# An antibody Fv against the helical face of AAR022Wp

The surface of AAR022Wp (from Saccharomycetaceae) covered by the antibody was largely helical, bordered by a short strand and loops, and mixed nonpolar side chains with acidic ones. Every structure and binding outcome described here was computed rather than measured.

Target sequence: MTEEPVTKKKRVEGRDGVRPSPTADEPGMPRSTLYISNLNDQVKISTLRTNLYLLFSTFGEVLRIAMSPKLRGQAFVVLSTVDEANLAMISLKDESFFGKPLRIQFSKSDMKEV

Starting Fv: VH: QVQLQESGPGLVKPSETLSLTCTVSGGSISDDGALWGWIRQPPGKGLEWIGSILNPAVTLYNPSLKSRVTISVDTSKNQFSLKMNSMTAADTAVYYCAREELLPRRRHPGRPVFAFDYWGQGTLVTVSS VL: QSALTQPPSVSGAPGQRVAISCTGSSAVNIGKNGVHWYQQLPRTAPKLLIYGNSDRPSGVPDRFSGSQSGTSASLVITGLQPEDEADYFCQSFDSRLAARVFGTGTKVTVL

Here is the predicted structure of the unmutated complex.
Amino acid sequence: MTEEPVTKKKRVEGRDGVRPSPTADEPGMPRSTLYISNLNDQVKISTLRTNLYLLFSTFGEVLRIAMSPKLRGQAFVVLSTVDEANLAMISLKDESFFGKPLRIQFSKSDMKEV
Amino acid sequence: QVQLQESGPGLVKPSETLSLTCTVSGGSISDDGALWGWIRQPPGKGLEWIGSILNPAVTLYNPSLKSRVTISVDTSKNQFSLKMNSMTAADTAVYYCAREELLPRRRHPGRPVFAFDYWGQGTLVTVSS
Amino acid sequence: QSALTQPPSVSGAPGQRVAISCTGSSAVNIGKNGVHWYQQLPRTAPKLLIYGNSDRPSGVPDRFSGSQSGTSASLVITGLQPEDEADYFCQSFDSRLAARVFGTGTKVTVL
């Protein structure tokens, strides 16, 4: 391992997002982030956010979902661990989501340690 | 409060298509943030997840079955359905429909998890000539 | 073979304590994926008993408890009663299959 995995300070913390949570405070301590693209941008952001939360919650704890009207068809999903994020990415790659295949990759933005 | 009931044929010939329907009552298939799933159990054996639908966003399938399975929703009838092609004797099982609900956790209140909280009674499907 | 392995059977006298293990293969990381438990009474559908390792749905008695450590999870029944005679299945996620997976099942016999 000649290069350390990139740990970039603070870029991830600058992203907007509120994950739907029925009961709990948001701890604000993201672990790993997925970048989602090719989302159906004719679906409301609030609807996309809710269904992304539900879908990714099948694989682990979703800490935050960042979406912006300026970033059409895109989202960042923050899971509590890298293992959960990797599992979701492998399981959901190219799955049809609102009629469009999901594009999922690890975010280039690094997450702060808990 | 939520109840699920499977319906469909109890006997299917080899190579034919199984078609089952799950009728949901005491709740709306469209109003919840739930997934709706199919699970099967061969007689005297364990449980196998077939697939789950988050309508209309996504349908998830067990990869071992994905090539021959389709799950769909009819919101007007509050039903979801399973079609499974190319049935063989190995597909003989009790077929259950179930709700996959996001449940709150006492020790981690910000971190709910999905589990199958309501099940139908099951319907036996026999694949025989 | 199986992603989640359970003992085929355990038994106990009324009032006793029994424990059921659920051990994940390398493809199922119980320490990361969480574990749910289902009770299946004879000729009935499974019923959710424990979810998220240790939480009980409303209506499940507190004599049922769950825990997880390492690559293994455990369901404990204290004060064993005749109506607890059933099959018990754990459930988690298999990362190799990318699928929800159930354990091999354990029959609890009340002596």

Residues were numbered sequentially along each chain, without an antibody numbering scheme. Each mutant was built from and compared with the reference, the best design up to that point.

## The heavy-chain loops and the helical face

The first mutant combined heavy P56D, T59K and L60F in and beside CDR-H2. Pro56 had rested on target Phe98, Thr59 had grazed target Glu95, and Leu60 had lain against target Leu55 and Glu95. The result was a predicted loss. Asp56 hardly reached Phe98, Lys59 formed no salt bridge, and Phe60 exchanged Glu95 for target Leu92. A charge may have been a poor substitute for proline against an aromatic ring.

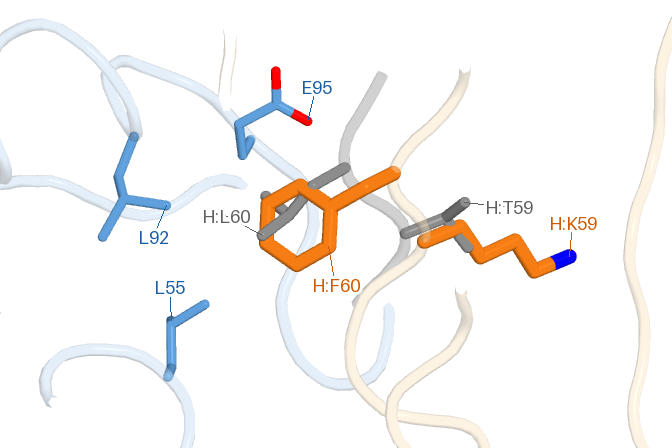
Heavy L60F and T59K near target Leu55, Leu92 and Glu95, with old side chains gray, new ones orange and target residues blue. Throughout, dashed lines are the polar contacts of just the one model drawn; only those that persist from model to model count as bonds in the text.

Heavy G33N and F114Y were next combined with light A98N. Gly33 (CDR-H1) had brushed target Leu54, Phe114 (CDR-H3) had covered target Leu54, Ser57 and Thr58, and Ala98 (CDR-L3) had met target Ser91. This mutant was expected to be a stronger binder and became the reference. Asn33 packed against Leu54, while Tyr114 and Asn98 kept the old contacts and hydrogen-bonded to the backbones of Leu54 and Ser91, respectively. Adding polar bonds without sacrificing packing probably helped, though no single mutation could be credited.

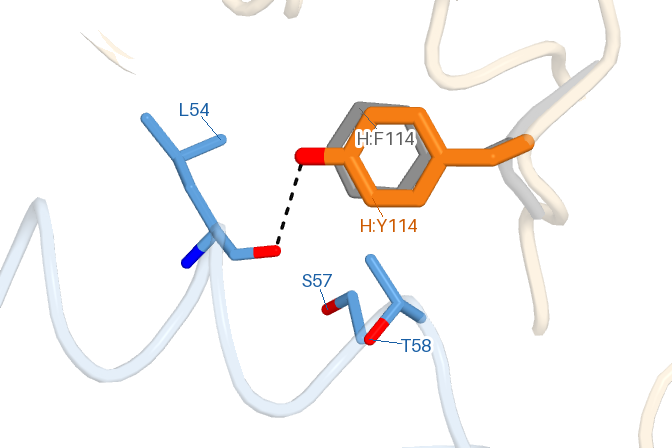
Heavy F114Y beside target Leu54, Ser57 and Thr58.

Heavy V58R and Y114S, with light K32Y, replaced a valine touching target Glu95, the new tyrosine, and a CDR-L1 lysine against target Asp83. A large predicted loss followed. No reliable complex was modelled, but serine could hardly have filled the space left by the ring.

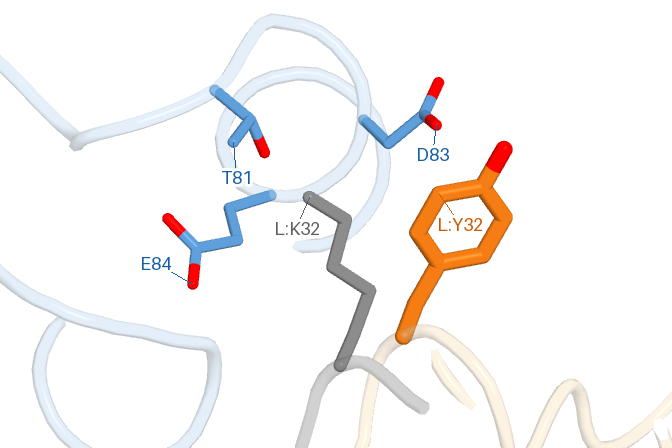
Light K32Y, overlaid on the reference pose, near target Thr81, Asp83 and Glu84.

Heavy Y114F and light N98Y altered the residues bonded to the backbones of target Leu54 and Ser91. The mutant was expected to bind more weakly. Both rings packed against the target, but the hydrogen bonds vanished, suggesting that packing alone did not replace them.

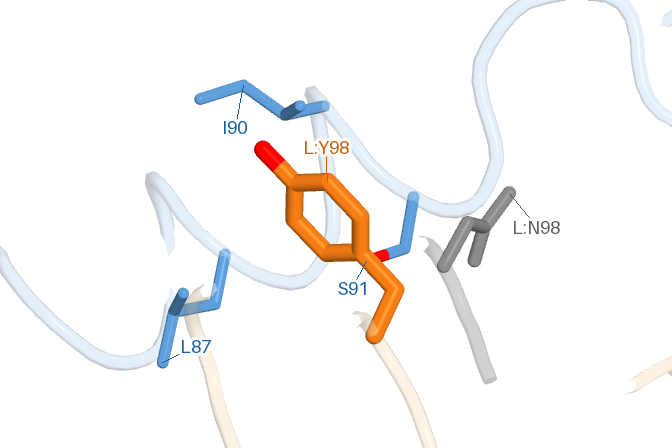
Light N98Y near target Leu87, Ile90 and Ser91.

Heavy L35F enlarged a CDR-H1 residue that had made no consistent target contact. It gave a predicted gain and was carried forward. Phe35 only skimmed target Leu54, Leu55 and Thr58, and heavy Leu60 lost its contact with Leu55. These contacts explained little, though the ring may have filled space or braced neighbouring loops.

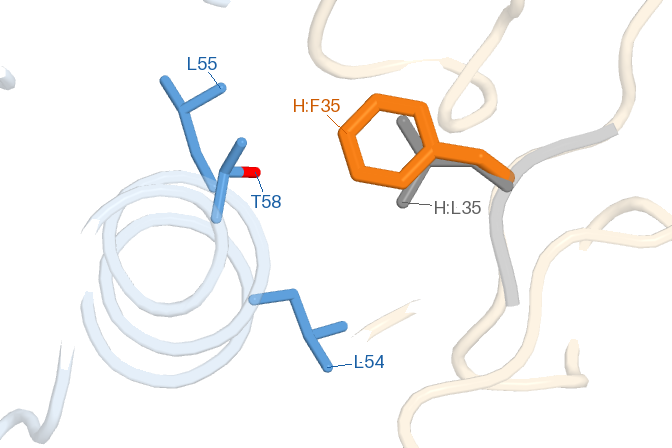
Heavy L35F facing target Leu54, Leu55 and Thr58.

## The centre of the contact and its strand edge

Heavy A57S and Y114F were joined by light R100W. Ala57 had nestled against target Asn51, Phe97 and Phe98, with a main-chain hydrogen bond to Phe98; Tyr114 had bonded to target Leu54, and Arg100 had grazed target Thr58. The predicted loss was large, leaving no credible pose. Since Y114F had appeared in a milder loss, the polar serine or bulky tryptophan probably contributed.

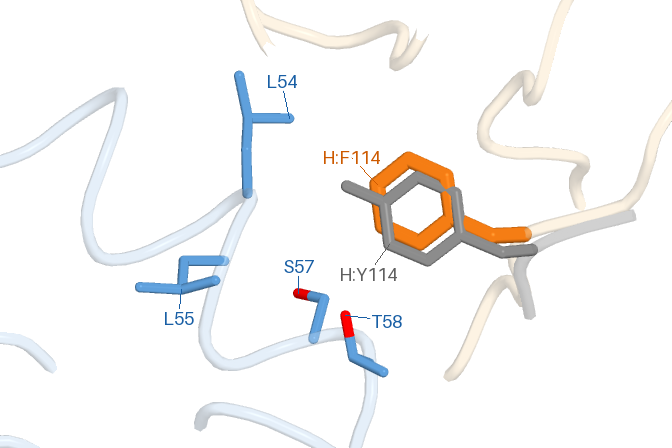
Heavy Y114F, superposed on the reference pose, with target Leu54, Leu55, Ser57 and Thr58.

Heavy L102D, R111N and Y114Q all fell in CDR-H3. Leu102 had lain on target Tyr53 and Ser57, Arg111 had formed a salt bridge with target Glu61, and Tyr114 had covered the helix at target Leu54. A much weaker binder was expected, and its position on the target was unresolved. Removing nonpolar surface and a complementary charge together was the likely cause.

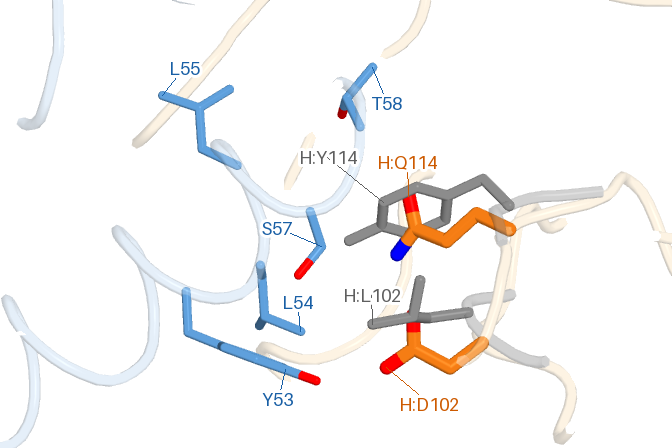
Heavy L102D and Y114Q, placed on the reference pose, beside target Tyr53, Leu54, Ser57 and Thr58.

Heavy V58I was paired with light S95N. Val58 had lightly touched target Leu55 and Glu95 through Phe97, while Ser95 had rested on target Leu87. Predicted binding was essentially unchanged, and the reference was kept. Ile58 packed on target Leu55 and Ser96, and Asn95 hydrogen-bonded to target Ser91, but heavy Arg111 lost its bridge to target Glu61. These changes may have cancelled.

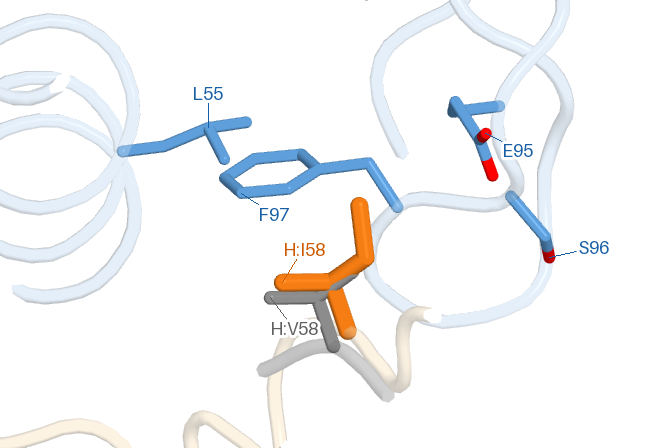
Heavy V58I near target Leu55, Glu95, Ser96 and Phe97, with the old binder laid onto the new pose.

Heavy L102K and Y114F came with light F93Y, at residues that had contacted target Tyr53 and Ser57, the helix around target Leu54, and target Phe59, respectively. This was a predicted loss. Tyr93 added contact with target Thr58, but Lys102 gave up Ser57 and Phe114 lacked the backbone hydrogen bond, either of which could have been responsible.

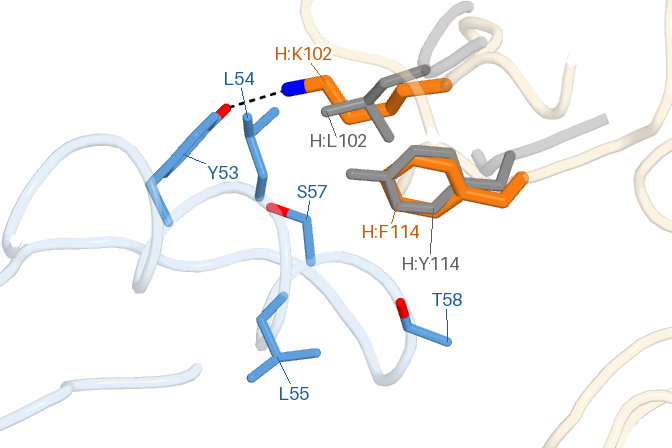
Heavy Y114F and L102K against target Tyr53, Leu54, Ser57 and Thr58.

## The nonpolar patch and its polar surroundings

Heavy L54M changed only the CDR-H2 leucine that packed against the target's own Leu54. The mutant was expected to be a far weaker binder. No dependable pose emerged; methionine, although nonpolar, is longer and more flexible, and perhaps could not reproduce the fit.

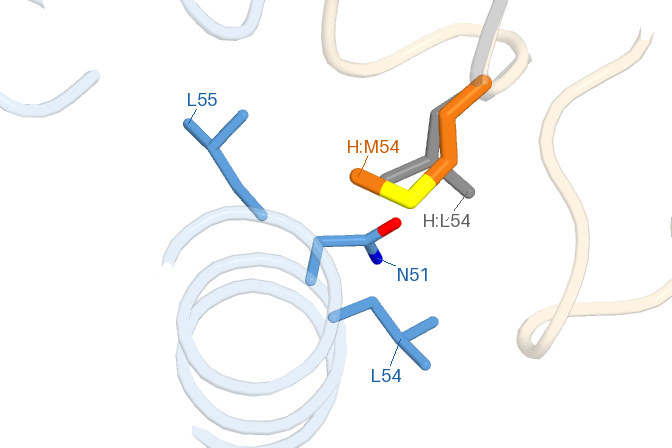
Heavy L54M, overlaid on the reference pose, near target Asn51, Leu54 and Leu55.

Heavy R111L and light N98L put leucines in place of the salt-bridge partner of target Glu61 and the hydrogen-bond partner of target Ser91. A predicted loss resulted. Leu111 still touched Glu61, Leu98 reached target Phe59, Ser91 and Leu92, and light Lys32 gained a bridge to target Glu84. These contacts apparently did not repay the polar interactions removed.

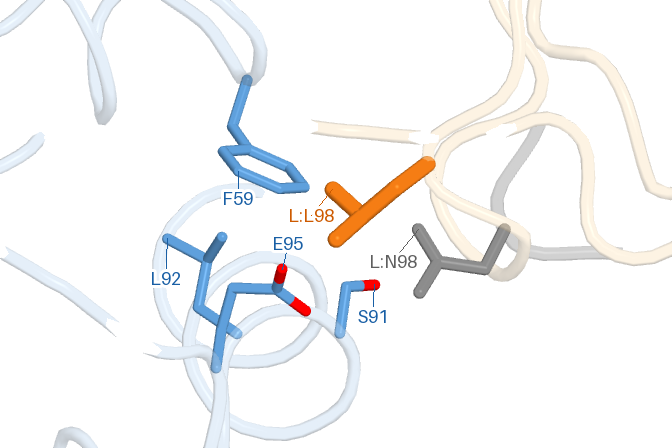
Light N98L among target Phe59, Ser91, Leu92 and Glu95.

Heavy L54I exchanged the leucine facing target Leu54 for its isomer. The predicted loss was large, with no trustworthy complex. Isoleucine matches leucine in size but branches nearer the backbone, so this result and the methionine together implied a need for leucine's particular shape.

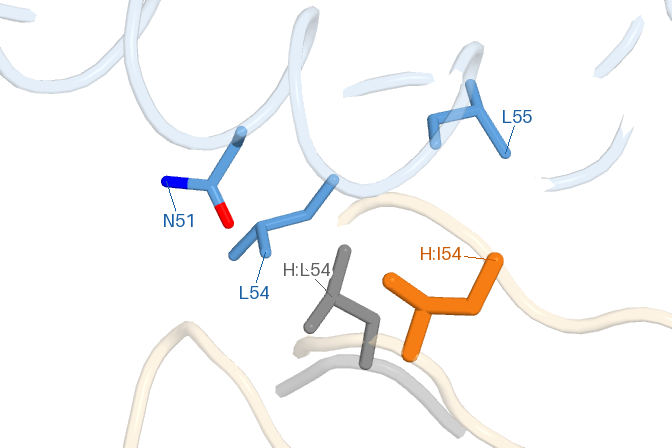
Heavy L54I, superposed on the reference pose, near target Asn51, Leu54 and Leu55.

Heavy F35K and light K32T replaced the ring skimming target Leu54, Leu55 and Thr58 and the lysine salt-bridged to target Asp83. This mutant was expected to bind much more weakly and could not be placed with confidence. Putting a charge beside leucines and removing one beside an acid could both have been costly.

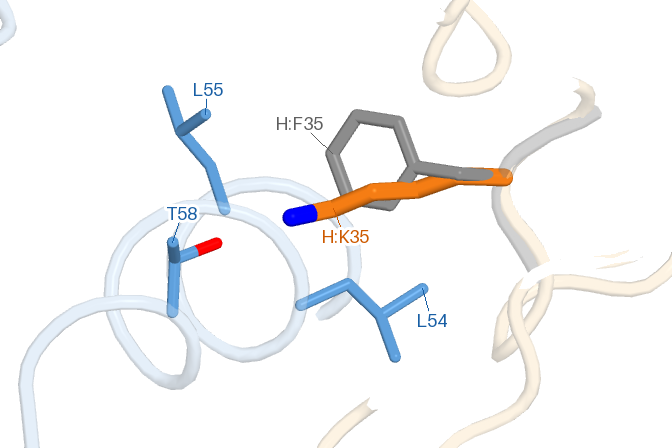
Heavy F35K, placed on the reference pose, facing target Leu54, Leu55 and Thr58.

## CDR-H3 and the light-chain loops

Heavy R111E and P112L were combined with light S95R. Arg111 had paired with target Glu61, Pro112 had brushed target Tyr53, and Ser95 had packed on target Leu87. The outcome was a large predicted loss. Glu111 made no lasting contact, plausibly repelled by target Glu61 and Glu84. Leu112 remained marginal, while Arg95 kept Leu87 and added a backbone hydrogen bond to target Ser91.

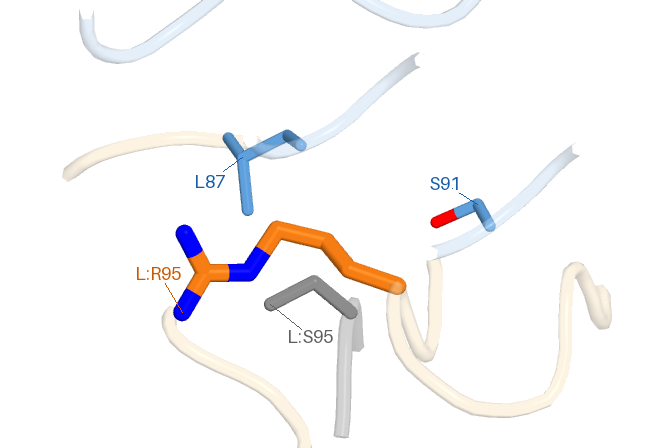
Light S95R beside target Leu87 and Ser91.

Heavy Y114T alone replaced the tyrosine spanning target Leu54, Ser57 and Thr58. A far weaker binder was expected. Thr114 had no stable target contact, indicating that a hydroxyl was of little use without the ring's reach and surface.

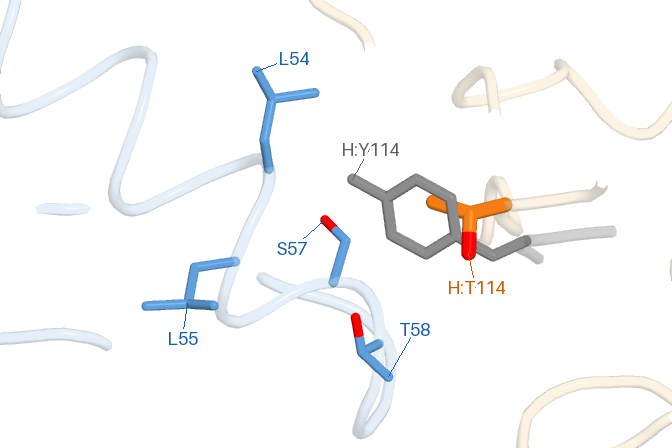
Heavy Y114T opposite target Leu54, Leu55, Ser57 and Thr58.

Heavy Y114E and light F93L removed the rings lying on target Leu54 and Phe59, respectively. The predicted loss was again large. Leu93 packed on target Thr58 and Phe59, whereas Glu114 hydrogen-bonded to Thr58 but lost the tyrosine's packing, probably the greater cost.

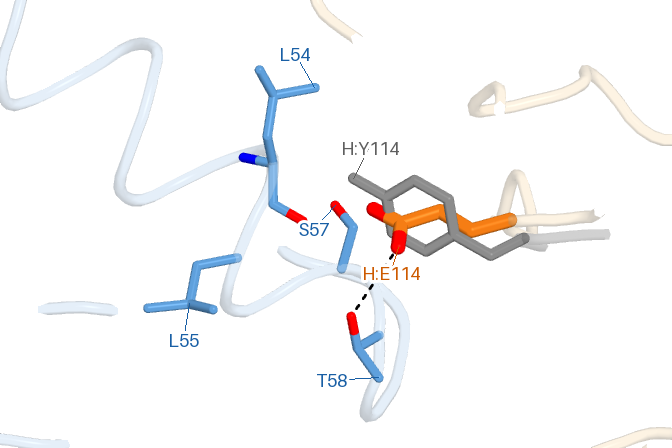
Heavy Y114E near target Leu54, Leu55, Ser57 and Thr58.

Heavy P112G and light K32R changed the proline grazing target Tyr53 and the lysine bridged to target Asp83. The mutant was expected to be a stronger binder and became the reference. Gly112 just reached target Ser57, while Arg32 packed against target Glu84 and formed its salt bridge there instead. Arginine's broad charged group may have suited this acidic patch, or glycine may have relaxed CDR-H3; the effects were not separated.

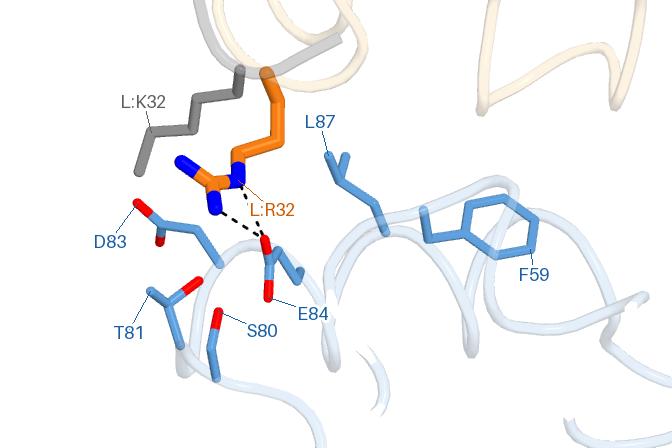
Light K32R near target Thr81, Asp83, Glu84 and Leu87.

## The interface as a whole

That mutant was the best design overall, carrying heavy G33N, L35F, P112G and F114Y with light K32R and A98N. Its interface was modelled confidently, with a large predicted gain over the starting Fv.

Final Fv: VH: QVQLQESGPGLVKPSETLSLTCTVSGGSISDDNAFWGWIRQPPGKGLEWIGSILNPAVTLYNPSLKSRVTISVDTSKNQFSLKMNSMTAADTAVYYCAREELLPRRRHPGRGVYAFDYWGQGTLVTVSS VL: QSALTQPPSVSGAPGQRVAISCTGSSAVNIGRNGVHWYQQLPRTAPKLLIYGNSDRPSGVPDRFSGSQSGTSASLVITGLQPEDEADYFCQSFDSRLNARVFGTGTKVTVL

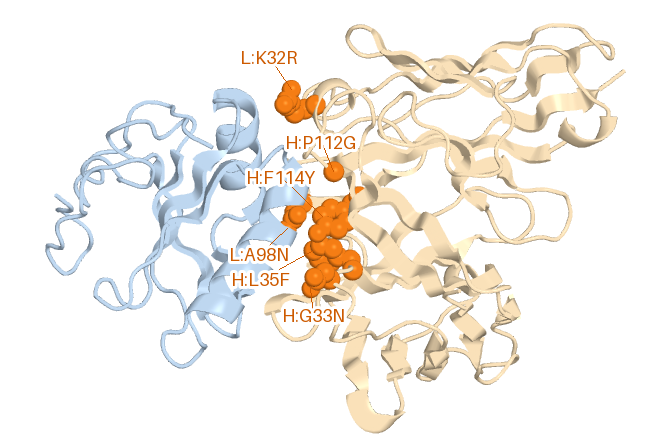
The final complex, with the target pale blue, the binder pale orange and side chains differing from the start as orange spheres.

The predictions favored close nonpolar packing around target Leu54: leucine at heavy 54, phenylalanine at heavy 35, and at heavy 114 a tyrosine that both covered the helix and bonded to its backbone. These had the clearest support, from single mutations.

Evidence elsewhere came from combined mutations. It favored heavy Pro56 and Ala57 against target Phe98, heavy Leu102 on target Tyr53, and light Phe93 on target Phe59. Around this core, the preferred design placed arginines at heavy 111 and light 32 toward target Glu61 and Glu84, and a hydrogen-bonding asparagine at light 98 toward target Ser91.

The predictions argued against reshaping heavy Leu54, replacing the ring at heavy 114 with a smaller polar side chain, introducing charges into nonpolar contacts, and removing or reversing the positive charges that faced the target's acidic rim.